Side-chain substitutions in a minibinder against a 4VR domain protein

The target is a 4-vinyl reductase (4VR) domain-containing protein from Myxococcota, and the sequence used may be just one domain of it.

Target sequence: MPSVKGSSFASRILWVRLNHGEEGVERLARAVGPGLRDVIVDGAVMSRWYPFDQFIELNVAIDRVFGRGDLALVKTLGRHGADANLTTIYRLFYRVGTVKWILERASRLWGLHYDSGRLIVRRFPGNEAELEIKDFATPHRVHCDAVHGWAERSLELSGGRDIAVDAIECRAAGDARCRFRARWR

The site is mostly helical, combining nonpolar side chains with basic ones, and the binder is a helical miniprotein of 64 residues.

Starting binder: MTKEEFRKLLDNPAYREEARAEFEAMKKTGDYETAKEMAEELVNDPEFAQGKELLEDFEKDILG

Co-folded model of the target and the binder:
Amino acid sequence: MPSVKGSSFASRILWVRLNHGEEGVERLARAVGPGLRDVIVDGAVMSRWYPFDQFIELNVAIDRVFGRGDLALVKTLGRHGADANLTTIYRLFYRVGTVKWILERASRLWGLHYDSGRLIVRRFPGNEAELEIKDFATPHRVHCDAVHGWAERSLELSGGRDIAVDAIECRAAGDARCRFRARWR
Amino acid sequence: MTKEEFRKLLDNPAYREEARAEFEAMKKTGDYETAKEMAEELVNDPEFAQGKELLEDFEKDILG
Repeated sequence: MPSVKGSSFASRILWVRLNHGEEGVERLARAVGPGLRDVIVDGAVMSRWYPFDQFIELNVAIDRVFGRGDLALVKTLGRHGADANLTTIYRLFYRVGTVKWILERASRLWGLHYDSGRLIVRRFPGNEAELEIKDFATPHRVHCDAVHGWAERSLELSGGRDIAVDAIECRAAGDARCRFRARWR
Repeated sequence: MTKEEFRKLLDNPAYREEARAEFEAMKKTGDYETAKEMAEELVNDPEFAQGKELLEDFEKDILG
């Protein structure tokens, strides 16, 4: 079972707090199982690794309680996760790095959030790249949508203009690979 | 970010103090080695050579 860094849990809980207040966080806590409820109530430890299944449950619950129940909110949460990564040092990396510089380091950035799998980047002429999730044991639509939002926002934060990230293939949808296509100006 | 904007950020004492505190916290969280590797790659990037001495002093003071 893959694990997810607690910072990814903390960012989702923060999104709920910012958009729906402490009452919203309490509603969320009541909507999940006891293991994840304790994480929400006590606060996620940002540097700790949590089970992937709890991360999926968290995103689904946020969409169910505050979204439309169609998982559309998950990509928004993924985008917020990238914004929440703007600590002083990572702010430096995104502010200094170009889209190219950030893409070249995608797998290391991936490793800050997941303890398994790899994010492989292939660049093409004309400010285009393909991103692929490899060696990840548990494909899931919620995870694909979260990575989609995270990748989109990360490229925007690196100074890219007119960022477009399209989900091309997803193993959770029956495809052979999990792939995204990124374009920028 | 432009090279000039990058240089201004690195010259800012408040930013340097904030970054120092963050690196100290990262020693406790396990993200330290990744951040250190990326910082080293940044200082060795030819496009940012003019910030190199400042960033090296920062790394010496913070990363040890």

On the target, one stretch presents Thr87, Thr88, Ile89, Tyr90, Leu92, Phe93 and Val96, and the next presents Trp101, Arg105, Arg108, Leu109 and Leu112. Residues numbered above 64 are always the target's, and substitutions are always in the binder. Each mutant is compared with its parent, the best design so far. All structures and outcomes here are computed from models of the interface, not measured.

1. Against the parent, the Met38Glu mutant loses on predicted affinity. The binder's Met38, on helix 3, lies against target Phe93, Trp101, Arg105 and Leu109, and with glutamate there the complex cannot be modelled reliably. The likely cost is putting a charge into a largely nonpolar pocket, even with an arginine nearby.

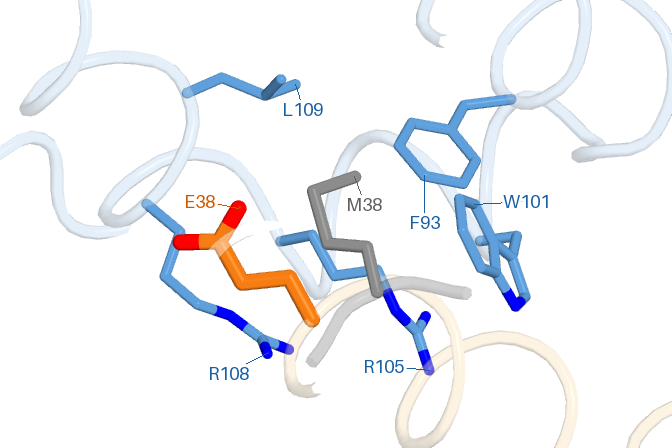
Met38Glu overlaid on the parent's pose, with the old side chain in gray, the new in orange, and target Phe93, Trp101, Arg105, Arg108 and Leu109 in blue. Throughout, dashed lines are the polar contacts of just the one model drawn; some don't hold up in repeat predictions, and the text doesn't count them.

2. Following Phe23Val and Glu59Phe, the target is expected to be bound far better than by the parent. Position 23 gives up its contact with target Ile89, but Phe59 reaches Leu92 and Phe93, where the glutamate had no lasting partner. The binder's Ala35 also gains a backbone hydrogen bond to Tyr90. Covering nonpolar surface with a ring plausibly explains the gain, though neither substitution is tested alone. Both carry forward.

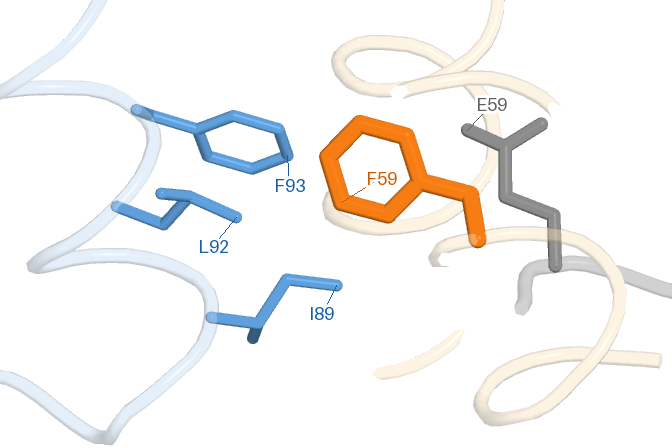
Glu59Phe, with the old binder overlaid on the new pose, beside target Ile89, Leu92 and Phe93.

3. Asp31Pro with Leu63Ile appears inconsequential for predicted binding. Proline loses the salt bridge to target Lys5 but keeps the backbone hydrogen bond to Tyr90 and the contact with Leu112, while Ile63 sits more fully against Ile89. Small packing gains may offset the lost charge pair. The parent stays.

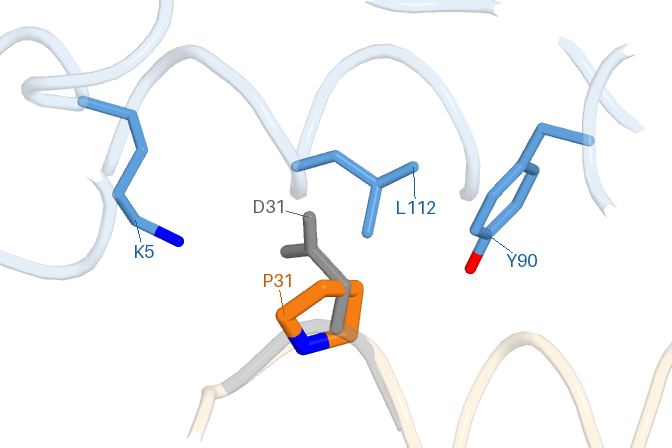
Asp31Pro with target Lys5, Tyr90 and Leu112.

4. The modelled grip of the Tyr15Phe, Phe48Thr mutant neither tightens nor loosens appreciably. Either ring at position 15 rests on target Thr88. The binder's loop residue Phe48 covers Val96, Gly97, Thr98 and Trp101, whereas threonine only grazes Val96. A new contact from binder Asp45 to Trp101 may partly compensate, and the parent is kept.

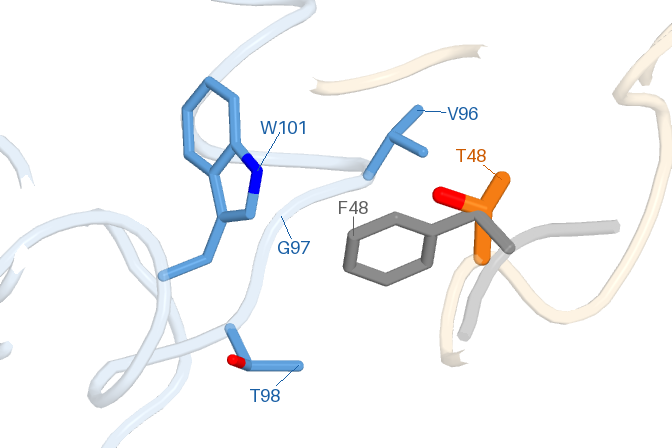
Phe48Thr with target Val96, Gly97, Thr98 and Trp101.

5. Ala19Leu with Met38Tyr weakens predicted binding. Locally both look reasonable: Leu19 meets target Thr88 and Ile89, and Tyr38 keeps methionine's partners while adding Arg108 and a hydrogen bond to the Arg105 backbone. However, the binder's Phe48 comes away from Gly97, Thr98 and Trp101. The extra bulk may shift how the binder sits.

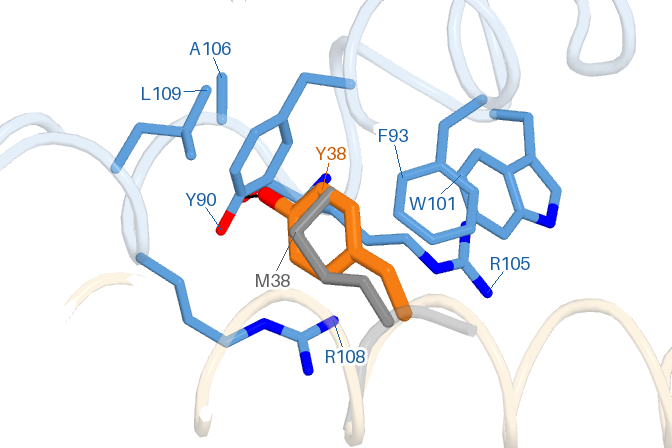
Met38Tyr among target Tyr90, Phe93, Trp101, Arg105, Arg108 and Leu109.

6. The Glu22Tyr, Ile62Phe mutant loses to the parent on computed affinity. The binder's Glu22 hydrogen-bonds to both the backbone and side chain of target Thr88, a natural role for a carboxylate near the start of a helix. Tyrosine lies along Thr88, Ile89 and Tyr90 but makes neither bond, and Phe62 loses isoleucine's contact with Ile89. Either loss could be responsible.

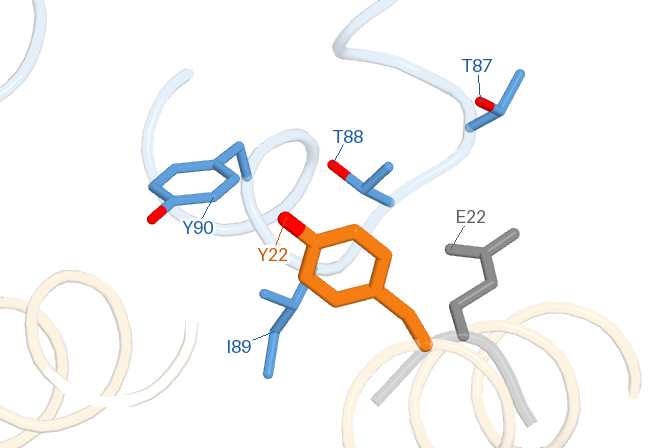
Glu22Tyr with target Thr87, Thr88, Ile89 and Tyr90.

7. After Met38Asp and Leu42Met, the target is predicted to be bound worse than by the parent. Met42 keeps leucine's partners, target Phe93, Val96 and Trp101. Asp38 forms salt bridges with Arg105 and Arg108 and a hydrogen bond to Tyr90, but no longer reaches Trp101 or Leu109. The polar gains probably fail to repay the lost packing and the cost of stripping water from a carboxylate.

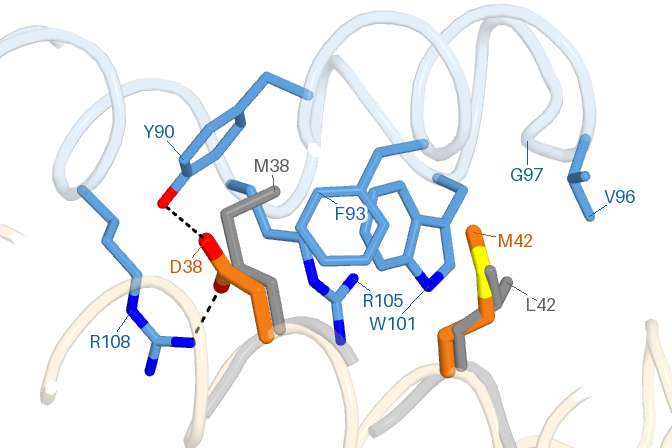
Met38Asp and Leu42Met with target Tyr90, Phe93, Val96, Trp101, Arg105 and Arg108.

8. Glu18Gln appears strongly beneficial to predicted binding. Both side chains only brush target Thr88. Elsewhere, the binder's Thr34 trades Leu112 for Tyr90, and its Met26 leaves Ile89. These contacts do not explain so large a gain, although removing a negative charge one helical turn from binder Glu22 might help. This mutant becomes the parent.

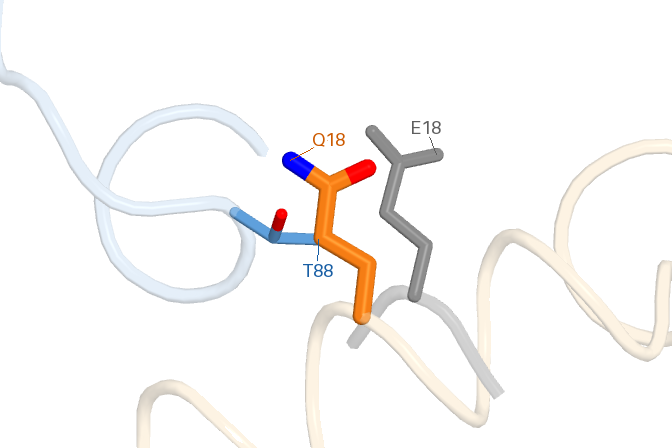
Glu18Gln beside target Thr88.

9. With Leu55Phe, the computed grip on the target stays about the same. The ring settles against target Leu92 and Val96, which leucine only skims, so more contact at this spot seems to add little. Leucine stays.

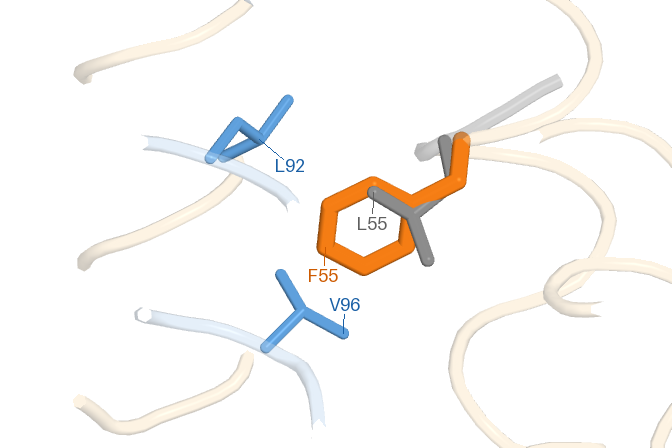
Leu55Phe with target Leu92 and Val96.

10. Met38Ile with Gly51Phe greatly weakens predicted binding. Isoleucine holds target Phe93 and Trp101 but loses Arg105 and Leu109, and the binder's Asp31 loses its backbone hydrogen bond to Tyr90. Phe51 adds a contact with Val96. A shorter, branched residue may fill the pocket poorly, though a ring in place of glycine could carry its own cost.

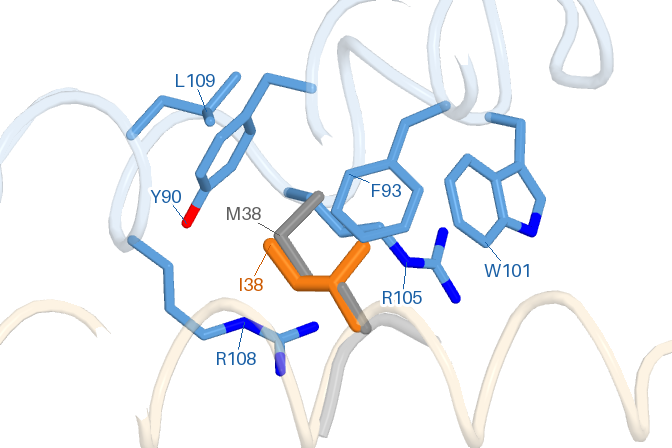
Met38Ile among target Tyr90, Phe93, Trp101, Arg105, Arg108 and Leu109.

11. Against the parent, the Glu22Ala, Ile62Arg mutant loses heavily on predicted affinity. No dependable bound arrangement emerges, so the explanation must be inferred from the parent. Alanine cannot make the glutamate's hydrogen bonds to target Thr88, and arginine brings a charge to where isoleucine covers the nonpolar Ile89.

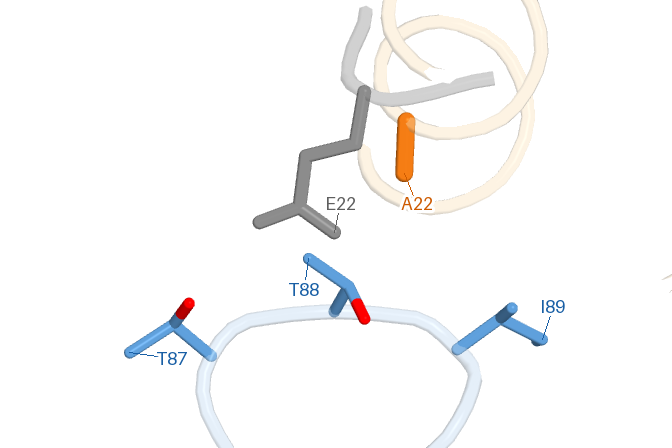
Glu22Ala with target Thr87, Thr88 and Ile89.

12. Following Thr34Asn and Met38Ile, the target is expected to be bound far worse than by the parent. Asn34 gains a hydrogen bond to target Tyr90, but the binder's Asp31 loses its own, and Ile38 again misses Arg105 and Leu109. Two large losses sharing Met38Ile cast suspicion on it, although neither isolates it.

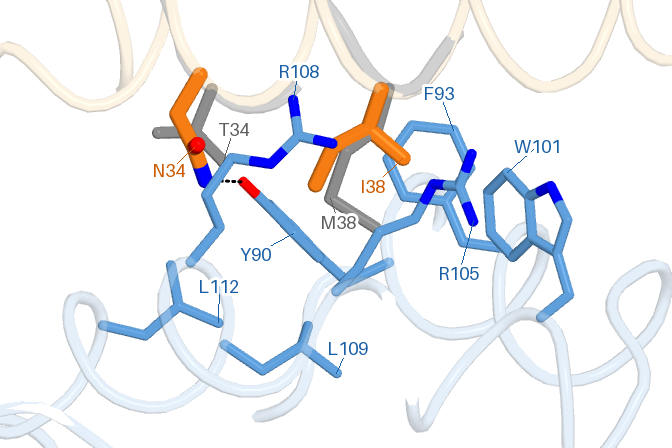
Met38Ile and Thr34Asn with target Tyr90, Phe93, Trp101, Arg105, Arg108, Leu109 and Leu112.

13. Met38Glu, now made in the current parent, appears severely detrimental to predicted binding. Methionine still spans target Phe93, Trp101, Arg105 and Leu109, and the glutamate mutant again cannot be placed with confidence. The gains elsewhere apparently do not make a charge tolerable in this pocket.

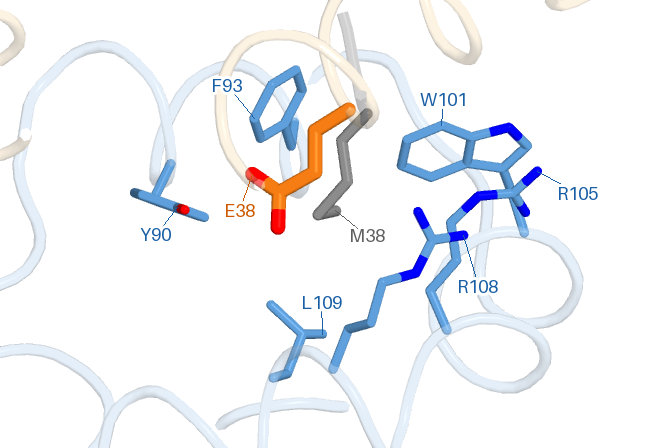
Met38Glu overlaid on the parent's pose, among target Tyr90, Phe93, Trp101, Arg105, Arg108 and Leu109.

14. The modelled grip of the Gln18Ala, Phe58Asp mutant loosens sharply. The binder's Phe58 leans on target Leu92 and its Gln18 grazes Thr88, but neither replacement keeps a stable contact. Binder Ala35 and Ile62 also leave Ile89. Exchanging a ring for a charge on helix 4's nonpolar face is a plausible cause, but position 18 has already shown a large effect with little contact and may contribute.

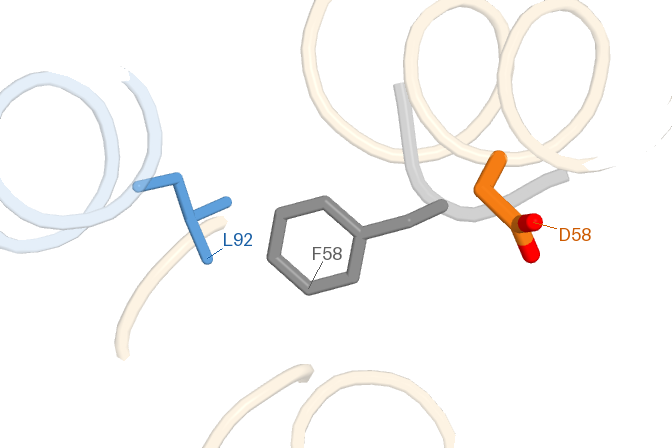
Phe58Asp beside target Leu92.

15. Glu22Asp with Phe48Ile weakens computed binding. Aspartate preserves the hydrogen bonds to target Thr88 but loses the packing against it, and Ile48 retains only Trp101 of the ring's partners. Since threonine at 48 is tolerated in mutant 4, the shorter reach at 22 may matter more, though the paired changes leave this open.

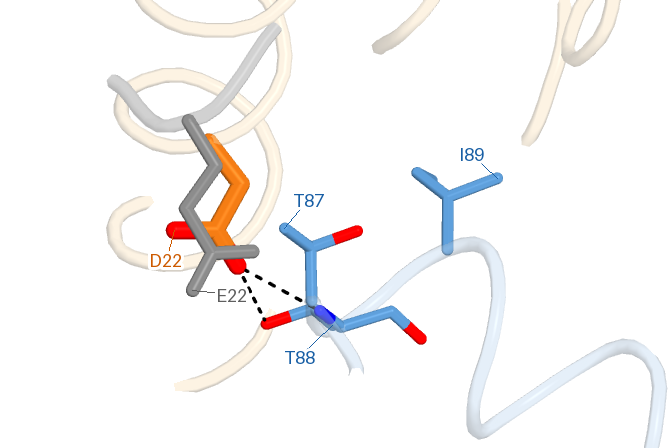
Glu22Asp with target Thr87, Thr88 and Ile89.

16. The Glu41Tyr, Phe48Tyr mutant falls far behind the parent on predicted affinity. It yields no trustworthy model of the complex. In the parent, Glu41 forms salt bridges with target Arg105 and Arg108, which a neutral tyrosine cannot replace. That loss is a likely cause, though the added hydroxyl at 48 may also fit poorly near Val96 and Trp101.

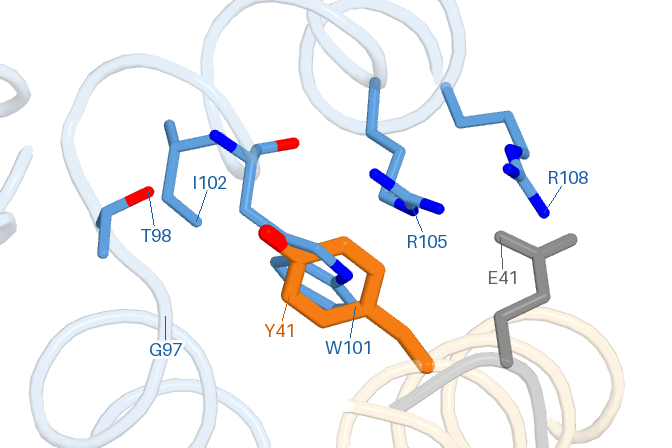
Glu41Tyr overlaid on the parent's pose, near target Trp101, Ile102, Arg105 and Arg108.

17. Following Phe6Leu and Leu42Met, the target is predicted to be bound better than by the parent. Phe6 rests on target Val96, whereas Leu6 only skims it and Leu92. Met42 keeps Val96 and Trp101 and adds Phe93, perhaps because a flexible chain follows the aromatic surface more closely. Neither substitution is isolated, and Leu42Met also occurs in the weaker mutant 7, where Met38Asp may mask any benefit. Both are kept.

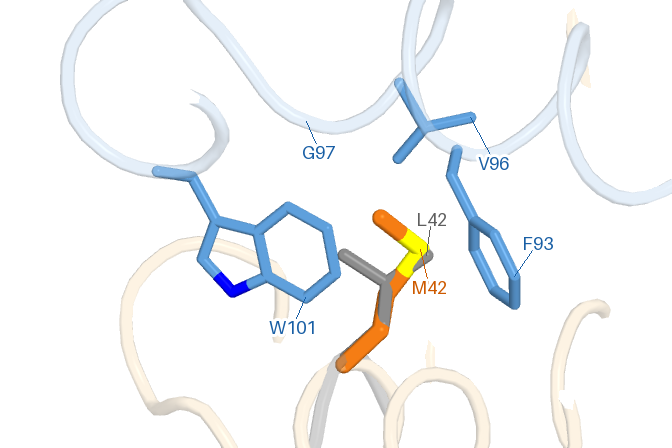
Leu42Met with target Phe93, Val96, Gly97 and Trp101.

Mutant 17 ranks highest in the series, carrying Phe6Leu, Glu18Gln, Phe23Val, Leu42Met and Glu59Phe. Its interface is confidently modelled, and it is predicted to bind far better than the starting design.

Final binder: MTKEELRKLLDNPAYREQARAEVEAMKKTGDYETAKEMAEEMVNDPEFAQGKELLEDFFKDILG

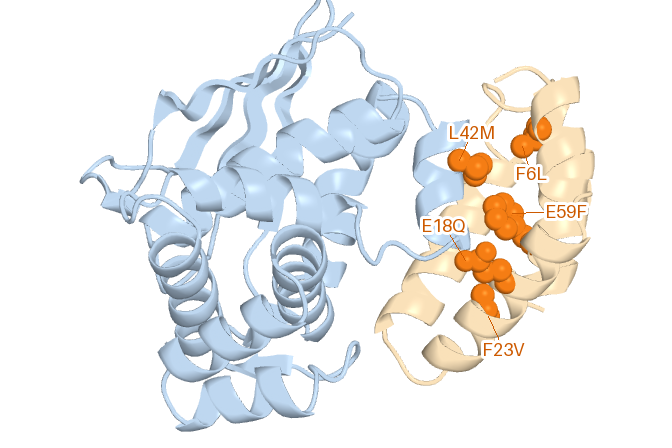
The final complex, with the target in pale blue, the binder in pale orange, and side chains that differ from the start as orange spheres.

For this target, the predictions favor a nonpolar centre with specific polar contacts around it. On binder helix 3, they favor flexible, unbranched hydrophobic residues: Met38 against target Phe93, Trp101, Arg105 and Leu109, and, less certainly, Met42 beside it. On helix 4, the nonpolar Phe58, Phe59, Ile62 and Leu63 together cover target Ile89, Leu92 and Phe93.

Around that centre, the favored binder has Glu22 to hydrogen-bond with target Thr88, Glu41 to pair with Arg105 and Arg108, and glutamine in preference to glutamate at 18. Binder positions 15, 31, 55 and 63 tolerate the changes tried, while the evidence at 48 is mixed.

The clearest thing to avoid is a negative charge at binder position 38. With less certainty, because the substitutions come in pairs, the predictions also disfavor branched or aromatic residues at 38, charges at 58 or 62, a shortened or missing carboxylate at 22, and loss of the acid at 41. Extra contacts alone do not ensure better predicted binding, particularly when existing ones are lost along the way.